Designing a minibinder against a halobacterial SRPBCC family protein

The target is an SRPBCC family protein from Halobacteria, or possibly one domain of it.

Target sequence: MPQLSFDRTYDAPRAAVWAVVSDPDVYQRVAPNLDVVEVLEGTGGDTVRRCVDTDGNEWTEAATYWTDGEGFGMAVDVASSGFHRRFFSRFEGEWRLESTGDGTRVTVAFDYDTKYGPVGWLVSKVLASRAPSMVDEIFDGWATELRERAAGVA

Starting binder sequence: DAPTPREMVRYVFGMAKNLSRPPLPPELIALFKEAQALAPKSEAKNAAEFILDNRPLFDRIGGSDDQIAIEARQ

Predicted starting complex, target first:
Amino acid sequence: MPQLSFDRTYDAPRAAVWAVVSDPDVYQRVAPNLDVVEVLEGTGGDTVRRCVDTDGNEWTEAATYWTDGEGFGMAVDVASSGFHRRFFSRFEGEWRLESTGDGTRVTVAFDYDTKYGPVGWLVSKVLASRAPSMVDEIFDGWATELRERAAGVA
Amino acid sequence: DAPTPREMVRYVFGMAKNLSRPPLPPELIALFKEAQALAPKSEAKNAAEFILDNRPLFDRIGGSDDQIAIEARQ
Repeated sequence: MPQLSFDRTYDAPRAAVWAVVSDPDVYQRVAPNLDVVEVLEGTGGDTVRRCVDTDGNEWTEAATYWTDGEGFGMAVDVASSGFHRRFFSRFEGEWRLESTGDGTRVTVAFDYDTKYGPVGWLVSKVLASRAPSMVDEIFDGWATELRERAAGVA
Repeated sequence: DAPTPREMVRYVFGMAKNLSRPPLPPELIALFKEAQALAPKSEAKNAAEFILDNRPLFDRIGGSDDQIAIEARQ
């Protein structure tokens, strides 16, 4: 079970939503905490990408699974990450799509293990406090991208 | 291995500020500024002990019914 899970439904076909949610260039634009999302190698389930946050922390992450039109997961290479190494033994994200009668539901979930007992407790509290606004900004950015593509502007 | 109180406060406050664009609530800013002032003066051996020595301060982060509901889902 993920520690944090968020969802939003878009009035758009699953294929259109997938094209937006799975696009790392879109993710770089819409994620408020990230300056860089760069695919280093691979595609789909073989993807490795480099991330840099707005504090300059850098890490890589690799796909844990990839199912076109349905979802994908990414696992942070914790050992090589200065920030993640300090506070996590594992950190994974998951992006899932489901068709609904009226559109497409997107779920964003984070699944992680923290280190150092009370420190991990504090980190989890801060994540739970700030993640909702972070994910809302991402969801809003995807909505904008979907509208622009539908209008032929993007 | 374990972060010092100062390291922990620096990185966790940084994470709180940088995860999203809306500014931190004033009460969260005040919490971390209090922690920043306490950490250099602390006799705690590590960040975990520092948190335990100052539980009333850090418990202020999750002070709403929304936090209880979020925890219940975990």

All structures and binding outcomes here are computed, and none has been checked by experiment.

Round 1. What does A16T + L52F do to the starting binder, our first template?

Result: Predicted binding is much weaker. In helix 1, A16's backbone hydrogen-bonds to target R130, whereas T16 only grazes target V126. In helix 3, F52 loses leucine's packing against target P118. The binder shifts, perhaps because one of the bulkier side chains fits poorly.

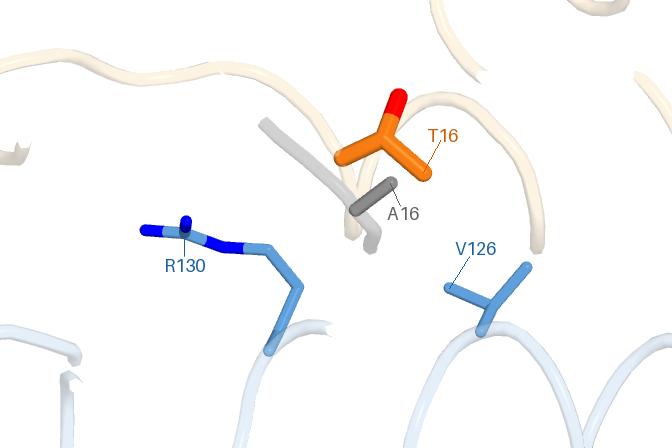
A16T near target V126 and R130, with the old side chain gray, the new one orange and target residues blue. Throughout, dashed lines are the polar contacts of just the one model drawn; the text goes by what most predictions agree on, which may be fewer bonds.

Round 2. How does S20T + D65L fare?

Result: Predicted binding is stronger, and this becomes the template. The binder shifts, and loop residue 20 gives up hydrogen bonds to target R130 and S133. In helix 4, D65 has no lasting contact, but L65 packs against target K125, V126 and S129. That added nonpolar contact is the likelier benefit, though neither mutation is tested alone.

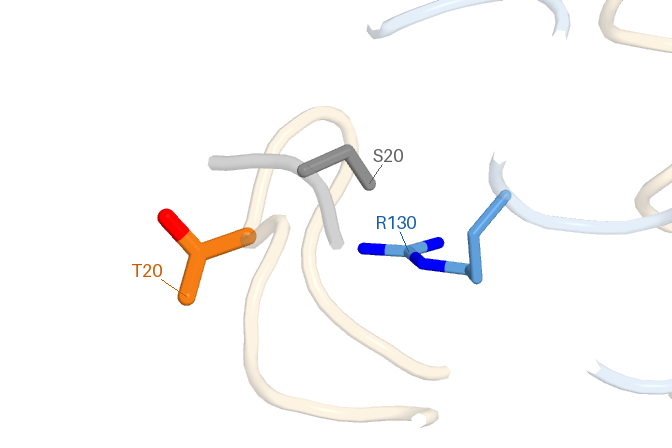
S20T near target R130, with the old binder laid onto the new pose.

Round 3. What follows from R21A + D59E?

Result: Predicted binding holds steady, and the template stays. Alanine in the loop loses R21's salt bridge to target E137 and backbone hydrogen bond to target S133, so both seem dispensable. Either acid at 59, in helix 4, only brushes target W121.

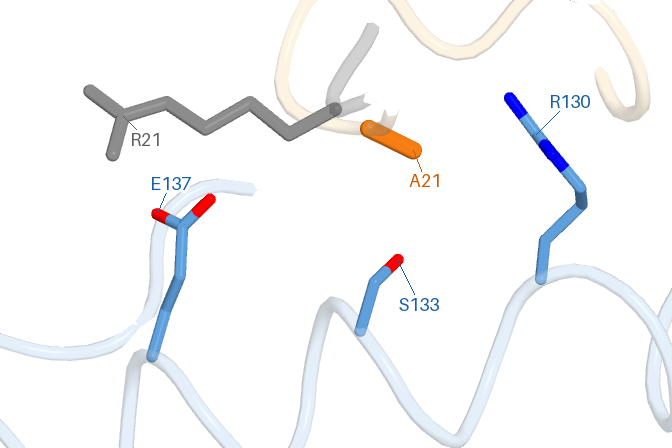
R21A with target R130, S133 and E137.

Round 4. What about M15L + R21L?

Result: There is no clear change in predicted binding. In helix 1, M15 touches target F83, V123 and V126, while L15 touches V126 and L127, apparently an adequate nonpolar substitute. L21 again gives up the salt bridge.

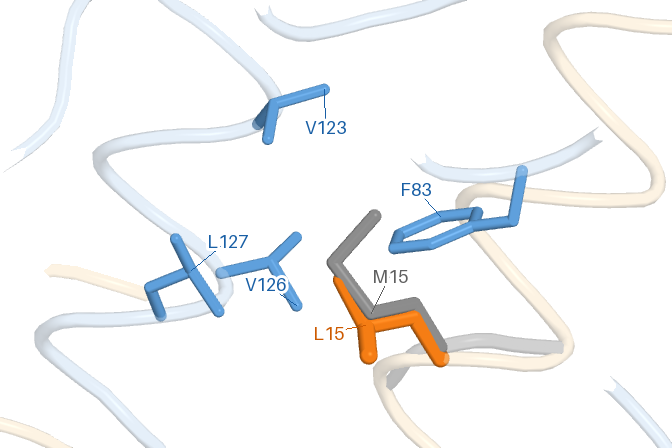
M15L with target F83, V123, V126 and L127.

Round 5. How does the complex respond to A2L + Y11Q?

Result: Its predicted stability is about the same. Near the binder's N-terminus, L2 keeps alanine's packing and backbone hydrogen bond with target Y116. In helix 1, Y11 lies against target F83, R86 and F87. Q11 keeps F87 and hydrogen-bonds to R86, which may offset the missing ring.

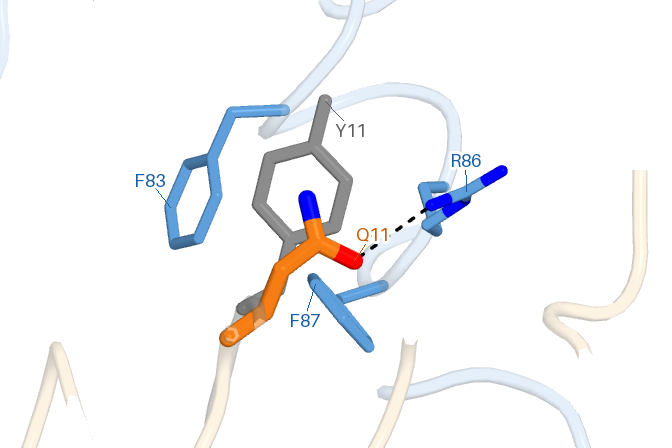
Y11Q with target F83, R86 and F87.

Round 6. What happens with Y11Q + V12E?

Result: The pair is predicted to destabilize the complex greatly. The binder shifts and Q11 loses its hold. V12, in helix 1, packs against target L122, but E12 merely skims target W121. Since Y11Q was tolerated in round 5, the likely cause is a charge facing a nonpolar surface.

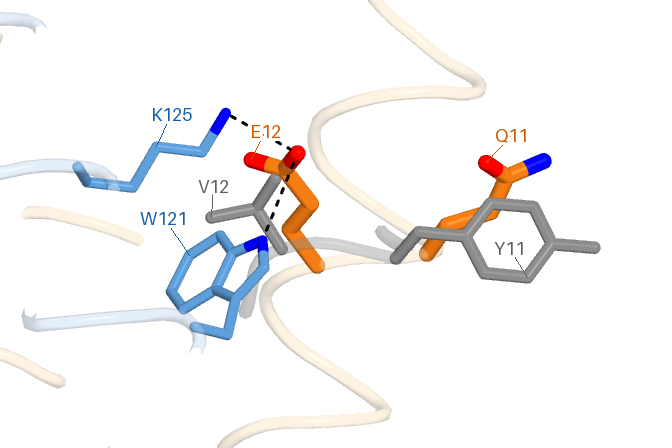
V12E + Y11Q with target W121 and K125, the old binder laid onto the new pose.

Round 7. What is the effect of R21A + R73S?

Result: Predicted binding matches the template's. A21 loses the bridge to target E137, and S73, in helix 4, loses arginine's packing against target F6 and P132. New contacts from binder M8 and V12 may compensate.

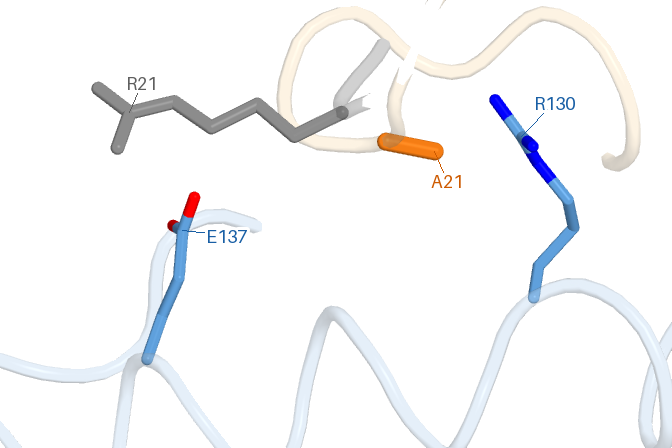
R21A with target R130 and E137.

Round 8. How does L24Y + A69V compare?

Result: Predicted binding stays level. Y24, in the loop, still packs against target R130 and adds a hydrogen bond to target S129. V69, in helix 4, reaches target A128 as well as S129. Binder D1 and R73 lose contacts, and the exchange brings no net gain.

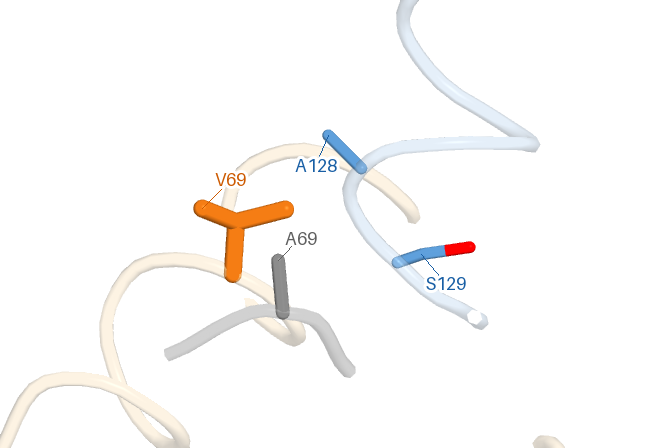
A69V with target A128 and S129.

Round 9. What does Y11F + L52R do?

Result: Predicted stability is essentially unchanged. F11 retains all three of tyrosine's partners, so the hydroxyl appears unnecessary. R52 packs against target P118 as leucine does, probably through its aliphatic stem.

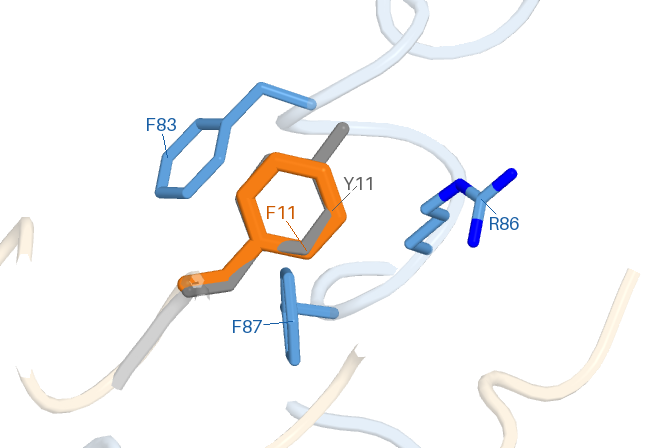
Y11F with target F83, R86 and F87.

Round 10. And D1E + M15F?

Result: The pair has little effect on predicted binding. At the binder's N-terminus, E1 loses D1's salt bridge to target R85. F15 keeps target F83 and V126 and trades V123 for L127, suggesting that this patch accepts several nonpolar shapes.

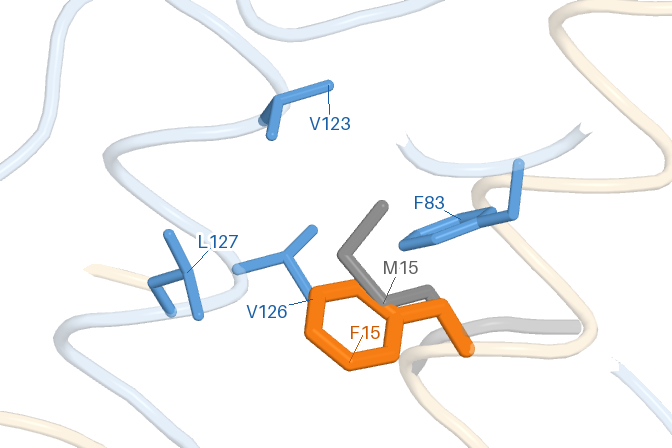
M15F with target F83, V123, V126 and L127.

Round 11. What comes of D1N + E7P?

Result: Predicted binding is far weaker, with no reliable placement of the binder. N1 cannot form a salt bridge to target R85, but that loss was tolerated before. E7 hardly touches target R86, so the likelier problem is proline disrupting helix 1.

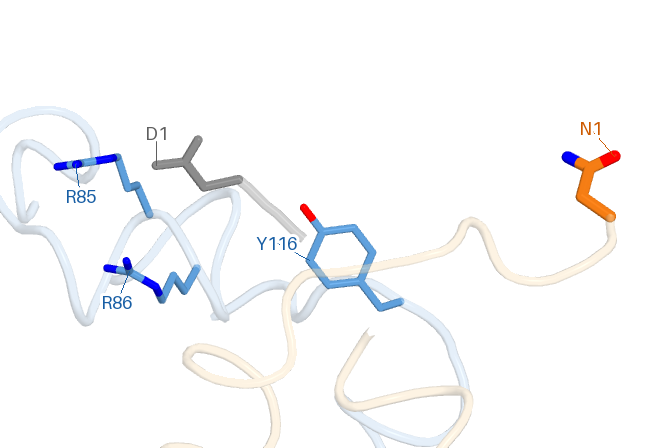
D1N with target R85, R86 and Y116, the variant laid onto the template's pose.

Round 12. How does Y11E + L52R fare?

Result: Predicted binding is about the same. E11 gives up target F83 but keeps F87 and forms a salt bridge with R86, which plausibly makes up for the ring. R52 now only brushes target P118.

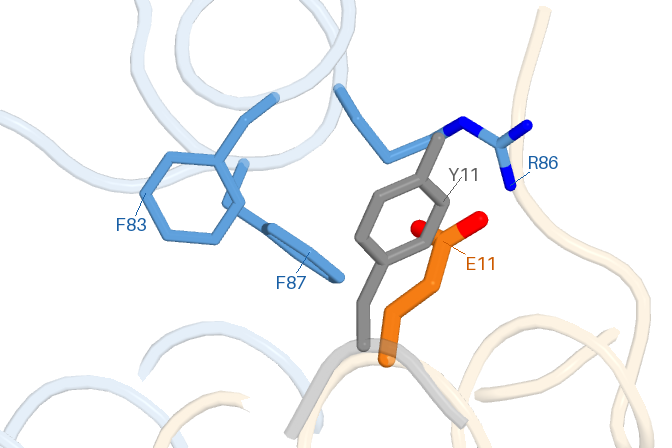
Y11E with target F83, R86 and F87.

Round 13. What happens with L19S + A72L?

Result: Predicted binding is weaker. At the end of helix 1, L19 packs against target R130, while the short, polar S19 makes no lasting contact. In helix 4, L72 touches target P132 as alanine does, though neighboring R73 loses its contacts. Either the lost leucine or the added bulk could be responsible.

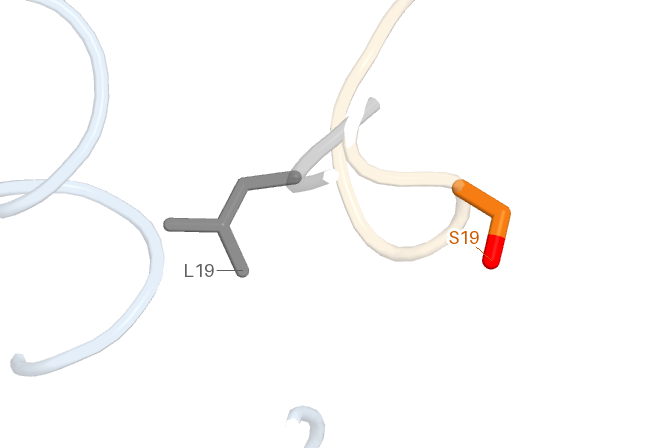
L19S, with the old binder laid onto the new pose and no target residue close enough to draw.

Round 14. What about A47D + A72D?

Result: These mutations are predicted to destabilize the complex severely. A47, in helix 3, grazes target V119, whereas D47 forms a salt bridge with target R86. D72 loses target P132, and binder A2 and P3 leave target Y116. One or both charges probably suit these sites poorly, despite the new bridge.

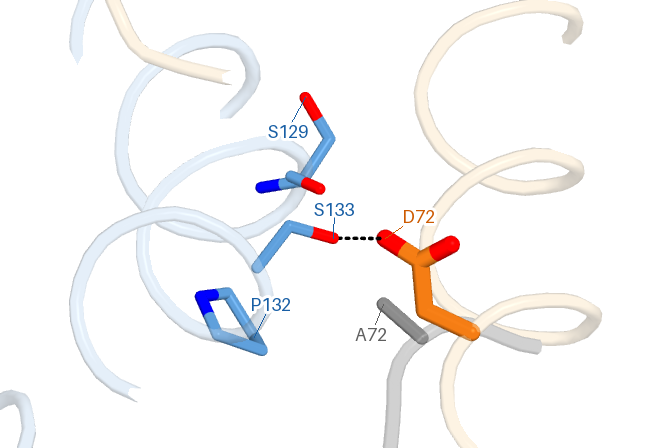
A72D with target S129, P132 and S133.

Round 15. How does the complex respond to A48I + L65F?

Result: Predicted binding is much weaker, and no dependable pose emerges. In the template, A48 of helix 3 sits against target P118, and L65 against target K125, V126 and S129. Both replacements are bulkier, so crowding at either site is plausible.

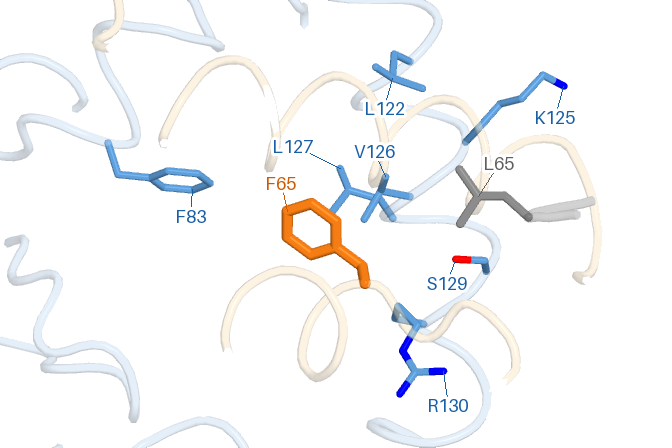
L65F with target residues including K125, V126 and S129, the variant laid onto the template's pose.

Round 16. What does L52K + D59S do?

Result: No real difference in binding is predicted. K52 preserves the packing against target P118, and S59 loses only a faint touch on target W121. Long, flexible side chains seem acceptable at 52.

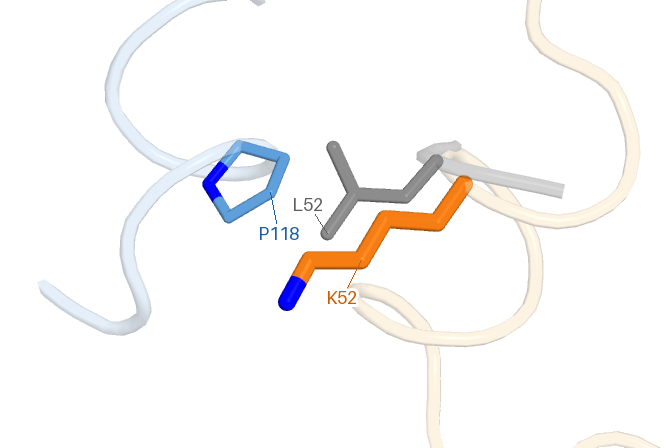
L52K with target P118.

Round 17. What follows from A47V + R73K?

Result: The pair is predicted to destabilize the complex. V47 adds packing against target Y116 and V119, while K73 loses target F6 and P132. Losing those contacts was tolerated in round 7, which casts suspicion on valine, although the contacts do not explain the decline.

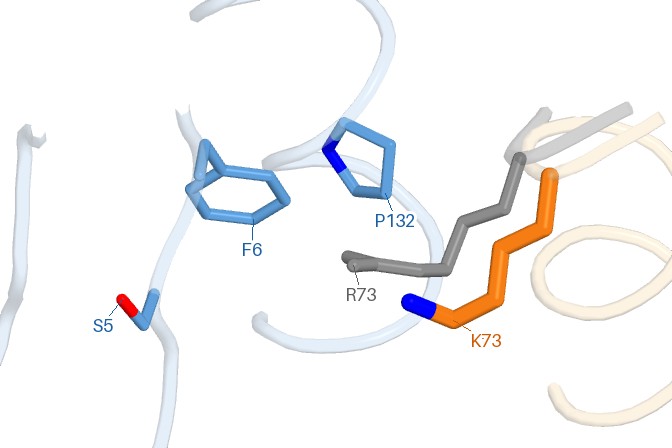
R73K with target S5, F6 and P132.

Round 18. How does Y11E + P22K compare?

Result: Predicted binding is stronger, and this becomes the template. E11 forms its salt bridge with target R86 while keeping both F83 and F87. In the loop, K22 retains proline's backbone hydrogen bond to target R130 and adds packing against S133, and binder T20 settles against R130. Y11E brought no gain alongside L52R, so P22K or the combination probably matters.

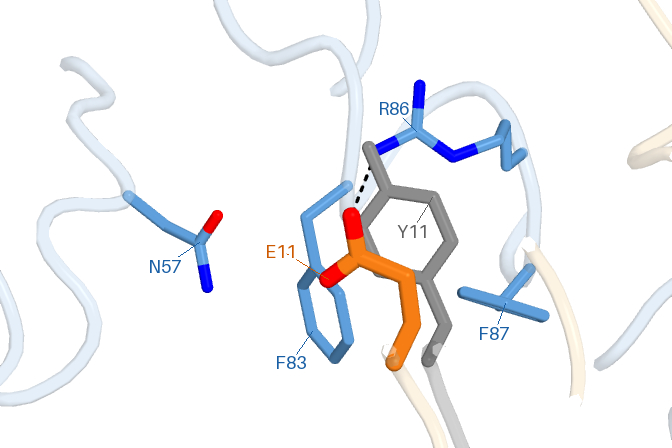
Y11E with target N57, F83, R86 and F87.

Round 19. What is the effect of R6Q + A47G?

Result: Predicted binding is comparable, so the template stays. Neither residue at position 6, in helix 1, makes lasting target contact. G47 grazes target V119 just as alanine does, consistent with a site that suits small residues.

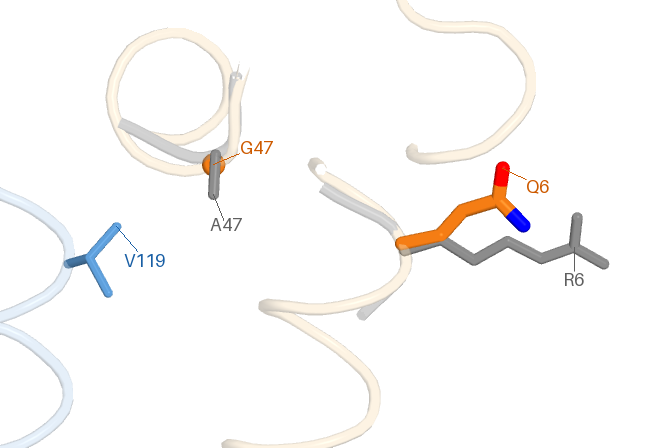
A47G + R6Q with target V119.

The best design is the round 18 template, carrying Y11E + S20T + P22K + D65L. Its interface is confidently modelled, and its predicted binding is much stronger than the starting binder's.

Final binder sequence: DAPTPREMVREVFGMAKNLTRKPLPPELIALFKEAQALAPKSEAKNAAEFILDNRPLFDRIGGSLDQIAIEARQ

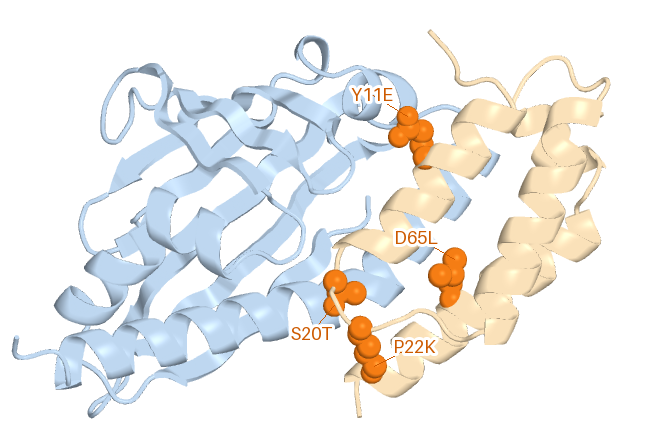
The final complex, with the target pale blue, the binder pale orange and side chains that differ from the start as orange spheres.

The predictions favor a binder that covers the target's nonpolar helical surface, including F83, F87, L122, V123, V126 and L127. On the binder, that means valine at 12 and a sizeable nonpolar residue (M, L or F) at 15. Position 11 accepts an aromatic ring, or glutamine or glutamate that pairs with target R86. Leucine at 65 covers target K125, V126 and S129. Around target R130, the favored design has A16, L19, T20 and K22, with backbone hydrogen bonds from 16 and 22.

Small residues look safest at binder positions 16, 47, 48 and 72, while 21, 59 and 73 appear forgiving and 52 accepts L, R or K. The predictions argue against a charge at 12, proline at 7, serine at 19, aspartate at 47 or 72, and phenylalanine at 52 or 65. Each was tested alongside another mutation, so these cautions remain inferences.